A single aspartate, carried on a loop, was the only acidic residue in a binding site otherwise rich in aromatic, aliphatic and basic side chains. The site belonged to a DUF1795 domain-containing protein from Bacteroidota, and the binder was a nanobody. All structures and binding effects described here were computed, and none was measured experimentally.

Target sequence: MKYFKSLVFCFLVIPAFTISAQIHQLKEISLFEDKLQIKVPIDFEVMTEELLKIKYPLSRRPTLAYSNEKGNINVAFNLTPSPANQELIETYKNTFVKTFKSFYPSAEWKDQGIRNVNGQNVGYLELITPAADTNIYNLIFFTNLNDKLLLCTFNCSEEILPEWKSTAAEIMNSLNVKK

Starting nanobody: QVQLQESGGGLVQAGGSLRLSCAASGRTDDIVRTGWYRQAPGKEREFVATIYGTGTTYYADSVKGRFTISRDNAKNTVYLQMNSLKPEDTAVYYCAAEAQVPFGELSFFGLRKAYWGQGTQVTVSS

With each chain numbered sequentially, that aspartate was target D133, which formed a salt bridge with R33 in the nanobody's CDR1. CDR3 supplied most other contacts, reaching the neighbouring target residue A132, the loop around R60, a helix bearing F96, F100 and F103, and strands carrying L151 and T153. This nanobody was the first working design, and each mutant was compared with the working design of the time.

## Mutant 1: V101W and K113F

Together, V101W and K113F in CDR3 gave poorer predicted binding. Both original residues had rested against target F103, the lysine also hydrogen-bonding to its backbone. The tryptophan instead met target T99, F100 and Y104, and the phenylalanine Y104 and P130, while binder R112 lost its bond to Y104. The new packing may not have repaid the lost hydrogen bonds.

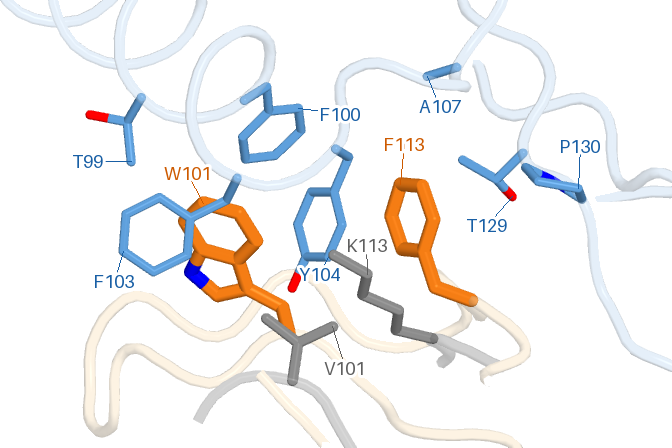
V101W and K113F near target F100, F103, Y104 and P130, with old side chains gray, new ones orange and target residues blue. Dashes in these pictures mark polar contacts in a single prediction; a bond that most other predictions lack is treated as absent in the text.

## Mutant 2: Q100E

With Q100E in CDR3, binding was expected to be comparable. Glutamate kept the contact with target L58 but lost the packing on R60 and the hydrogen bond to its backbone, suggesting that these were dispensable. The mutation was not retained.

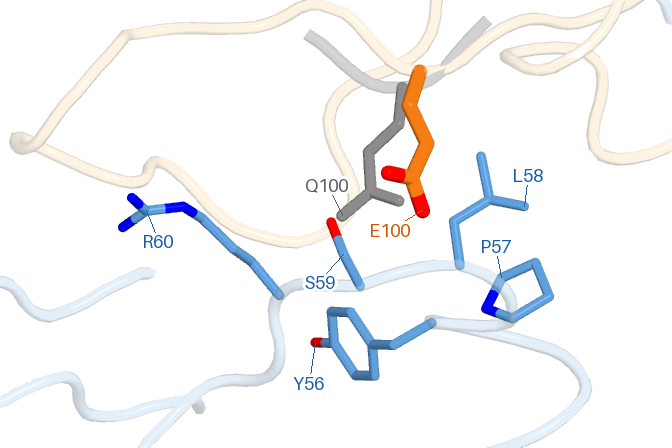
Q100E beside target L58 and R60.

## Mutant 3: D29I and R33L

Following D29I and R33L in CDR1, predicted binding was reduced. Position 29 only grazed target L58 with either side chain, whereas leucine at 33 abolished the salt bridge to D133, the likelier cause.

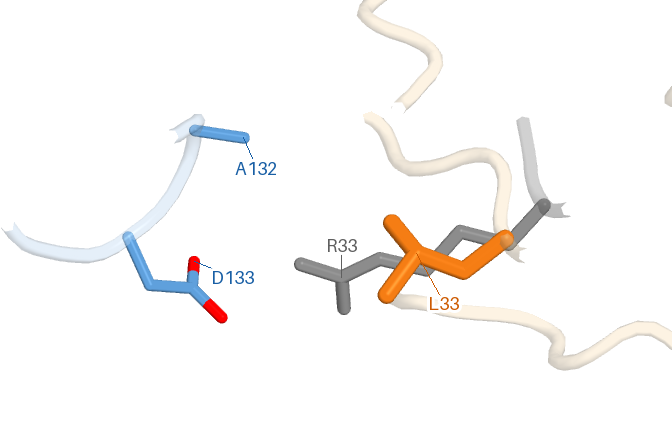
R33L near target A132 and D133.

## Mutant 4: E105D

E105D in CDR3 left modelled binding essentially unaffected and was not kept. The shorter acid exchanged packing on target T80 and a hydrogen bond to S82 for contact with P81. New CDR2 contacts with target I54 may have compensated.

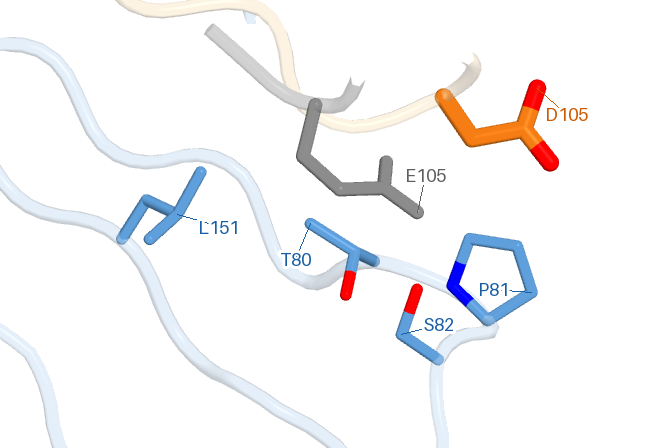
E105D beside target T80, P81 and S82.

## Mutant 5: F108Y

When F108Y was made in CDR3, binding was predicted to be similar, and the working design stood. The ring still lay against target R60 and N78, trading R61 for T80 and L151, and the residue's backbone gained a hydrogen bond to N78.

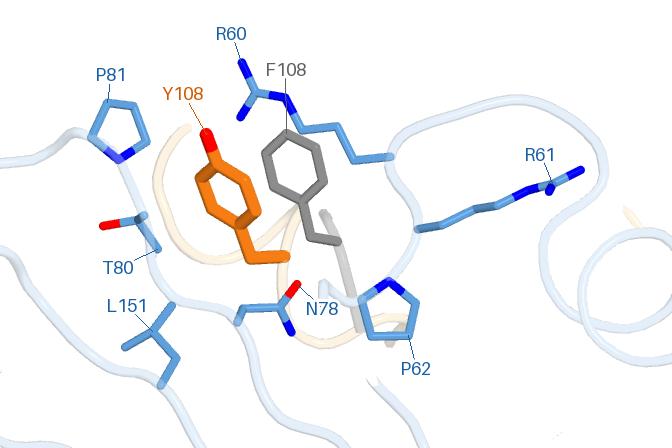
F108Y among target R60, N78, T80 and L151.

## Mutant 6: R33L, F108R and R112K

After R33L, F108R and R112K, computed binding was weaker. Lysine at CDR3 position 112 preserved the hydrogen bonds to target K55 and Y104. However, the D133 salt bridge disappeared, and arginine at 108 left target R60 and R61, perhaps through charge repulsion. Either loss could have contributed.

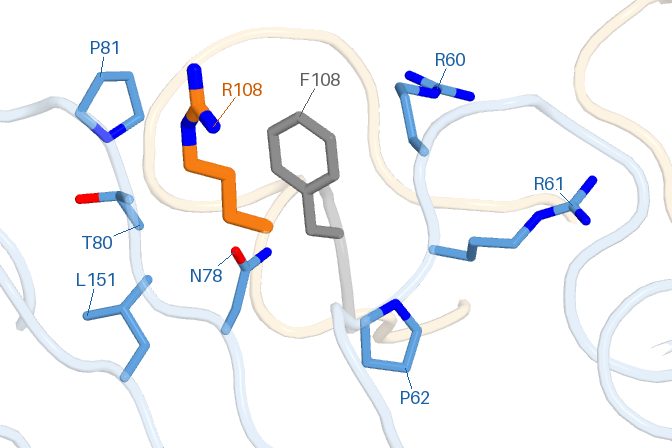
F108R near target R60, R61, N78 and T80.

## Mutant 7: E98D and S107T

The prediction for E98D with S107T, both in CDR3, was poorer binding. Threonine packed on target R60, which serine had only brushed. Aspartate lost glutamate's packing on target A132 and the hydrogen bond to its backbone, plausibly because it was one methylene shorter.

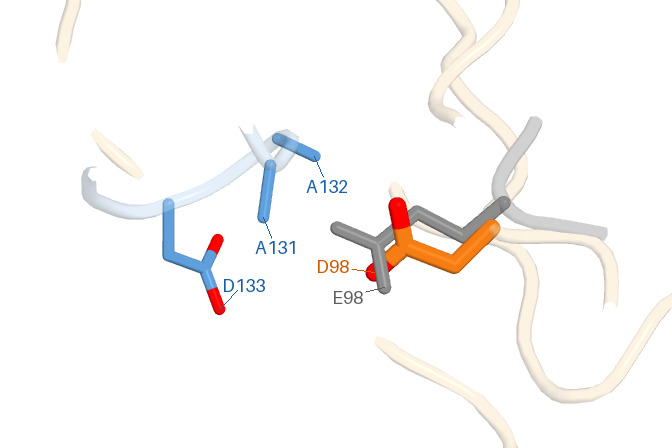
E98D beside target A131, A132 and D133.

## Mutant 8: F109L

With F109L in CDR3, binding was expected to be better, and this mutant became the working design. Phenylalanine had spread across target A76 to N78 and L151 to T153. Leucine touched only L151 and T153, while binder L111 gained target N138. The smaller hydrophobic residue may have fitted the strands more comfortably despite its narrower footprint.

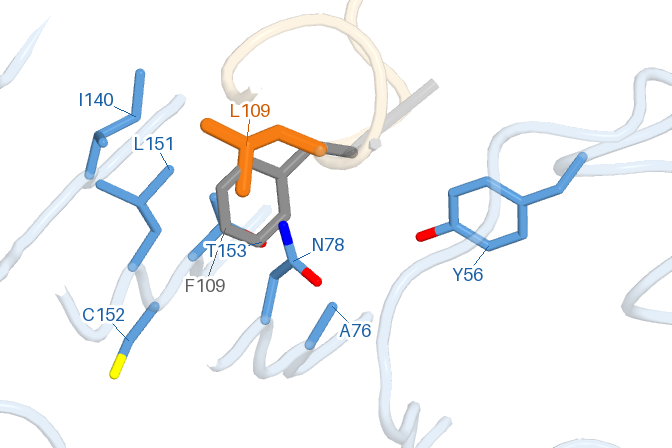
F109L near target N78, L151 and T153.

## Mutant 9: R33Y

Following R33Y, modelled binding was reduced. Tyrosine lay against target A132 but could not form the salt bridge with D133. As a lone mutation, it gave more direct evidence that positive charge mattered here.

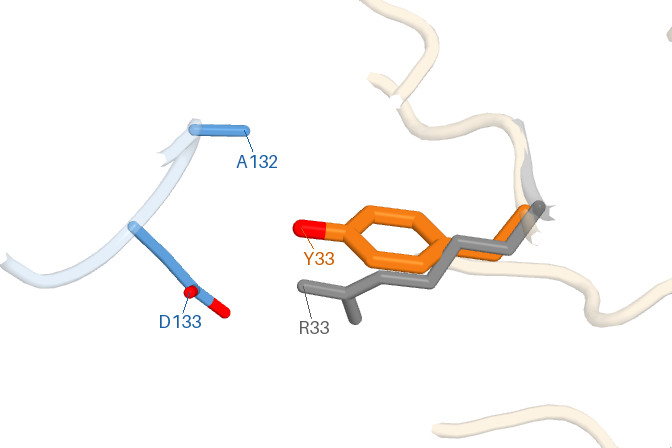
R33Y beside target A132 and D133.

## Mutant 10: R112K and A114V

R112K and A114V in CDR3 left predicted binding about the same and were not adopted. Lysine kept the hydrogen bonds to target K55 and Y104 but lost one that arginine now made to the I54 backbone. Valine added target P130 to alanine's contacts with A131 and A132. The effects may have been small or offsetting.

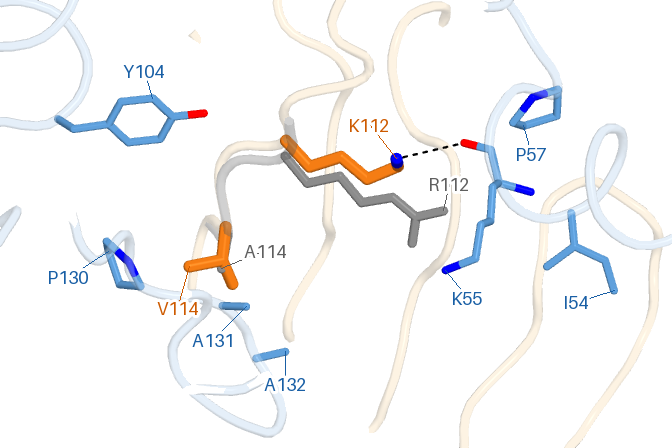
R112K and A114V with target I54, K55, Y104 and P130 to A132.

## Mutant 11: R33G and Y115F

When R33G and Y115F were combined, binding was predicted to be poorer. CDR3 position 115 gave up only a glancing contact with target F103. Glycine removed the D133 salt bridge, probably the greater cost.

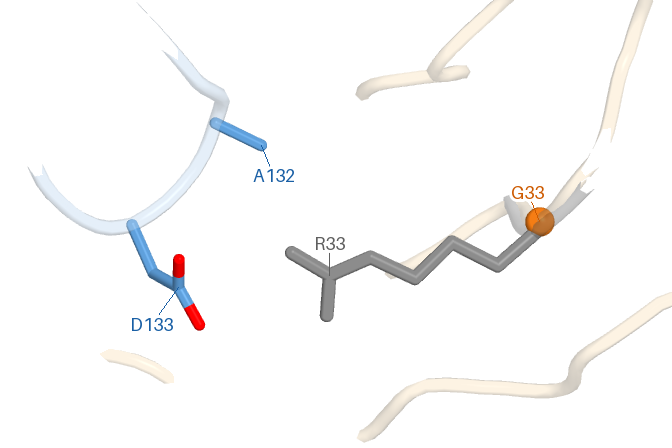
R33G near target A132 and D133.

## Mutant 12: Q100V

After Q100V, computed binding declined. Valine stayed against target L58 and lost the hydrogen bond to the R60 backbone. Because Q100E had shed that bond without penalty, valine's branched, nonpolar side chain was a likelier cause, perhaps through the accompanying loss of binder V32's contact with L58.

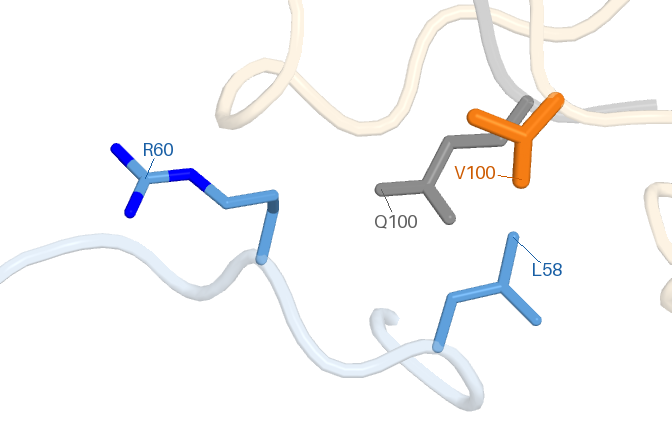
Q100V beside target L58 and R60.

## Mutant 13: V32M, E98V and L111A

V32M, E98V and L111A together gave far poorer predicted binding. Previously, V32 in CDR1 had touched target P57 and L58, while in CDR3, E98 had bonded to target A132 and L111 had met F100 and N138. The mutant could not be placed reliably on the target, so its contacts offered no explanation.

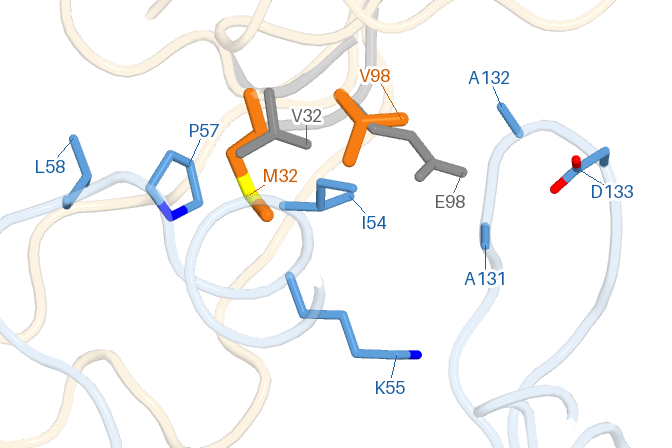
V32M and E98V with target P57, L58, A132 and D133.

## Mutant 14: R33K and F108Y

With R33K and F108Y, binding was expected to be better, and both entered the working design. Lysine preserved the salt bridge to target D133, while tyrosine kept R60 and R61 but left N78. These contacts did not readily explain the gain. F108Y alone had been neutral, but before F109L, so neither mutation could be credited separately.

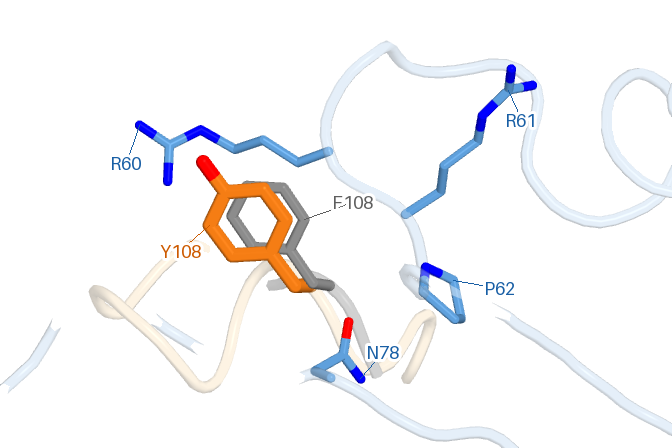
F108Y near target R60, R61 and N78.

## Mutant 15: I31V, K33H and S107V

Following I31V, K33H and S107V, predicted binding was greatly reduced. CDR1 position 31 lost a marginal contact with target L58. Histidine, mostly uncharged at neutral pH, made no salt bridge to D133, and valine at 107 touched target R60 without the hydrogen bond that serine now supplied. The polar losses may have compounded each other.

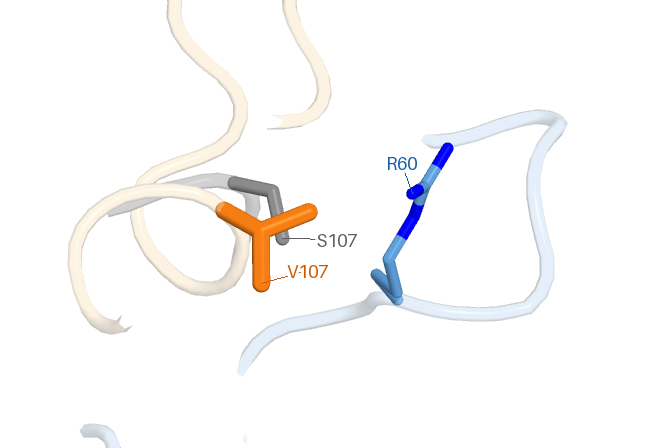
S107V beside target R60.

## Mutant 16: V101I, L111M and A114V

V101I, L111M and A114V in CDR3 improved modelled binding, and all were carried forward. Isoleucine kept target F103 and exchanged Y104 for F100. Methionine extended leucine's contact with F100 to Y104, N138 and I140, and valine again added P130. Fuller hydrophobic packing was a plausible explanation, although the individual contributions were unresolved.

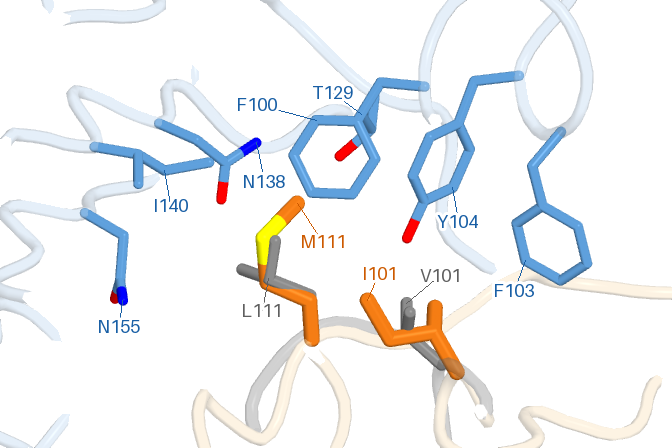
L111M and V101I among target F100, F103, Y104, N138 and I140.

## Mutant 17: E98A

When E98A was made, binding was predicted to be far poorer. Alanine removed a negative charge near target D133, but also the packing and hydrogen bond at A132, and binder K33 lost its salt bridge. Glutamate may therefore have both held the target loop and helped position the lysine.

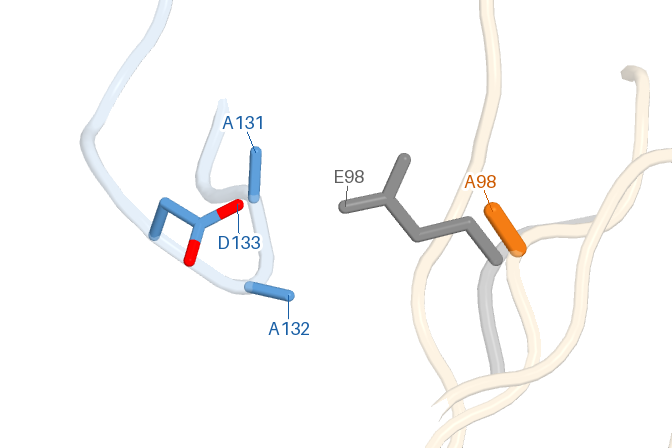
E98A near target A131, A132 and D133.

## Mutant 18: L106S

After L106S in CDR3, computed binding was reduced. Leucine had nestled against target F96 and F100, whereas serine merely skimmed R60 and P81, and the nanobody shifted on the target. A small polar residue apparently could not anchor the loop to this aromatic surface.

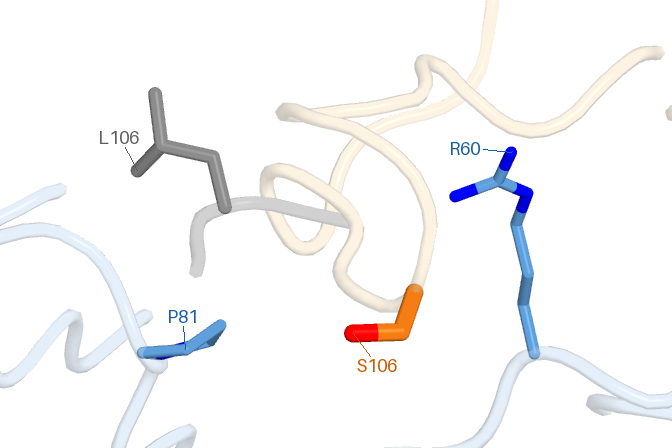
L106S near target R60 and P81, with the old binder superimposed on the new pose.

## The resulting design

The best design overall was mutant 16, which carried R33K, V101I, F108Y, L111M, A114V and the earlier F109L. It was predicted to bind far better than the starting nanobody, with a confidently modelled interface.

Final sequence: QVQLQESGGGLVQAGGSLRLSCAASGRTDDIVKTGWYRQAPGKEREFVATIYGTGTTYYADSVKGRFTISRDNAKNTVYLQMNSLKPEDTAVYYCAAEAQIPFGELSYLGMRKVYWGQGTQVTVSS

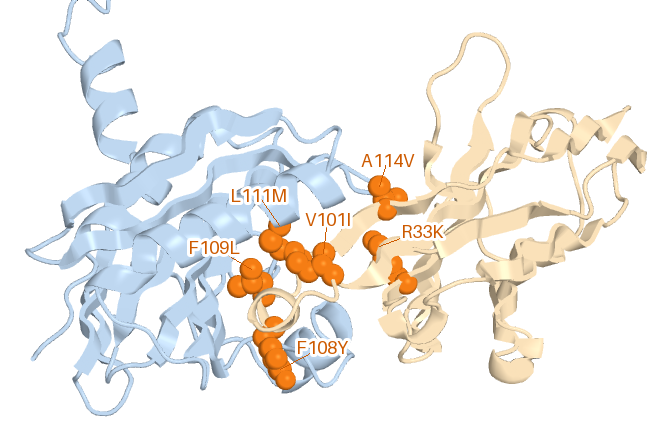
The final complex, with the target pale blue, the binder pale orange and side chains that differ from the start as orange spheres.

At the target's A132 and D133, the predictions favored a positive residue at binder position 33, lysine in the best design, together with glutamate at 98. Against the target's aromatic helix and adjoining strands, they favored nonaromatic hydrophobic side chains: leucine at binder positions 106 and 109 and, as a group, isoleucine at 101 and methionine at 111 with valine at 114 on the nearby loop. Beside target R60, the best design held an aromatic ring at 108, serine at 107 and glutamine at 100, where glutamate was also tolerated.

Predicted binding fell in every mutant that removed the charge at binder position 33 or replaced E98, and with serine at 106 or valine at 100. Large aromatics at 101 and 113, arginine at 108 and branched residues at 107 also appeared best avoided, although these were tested only in combinations.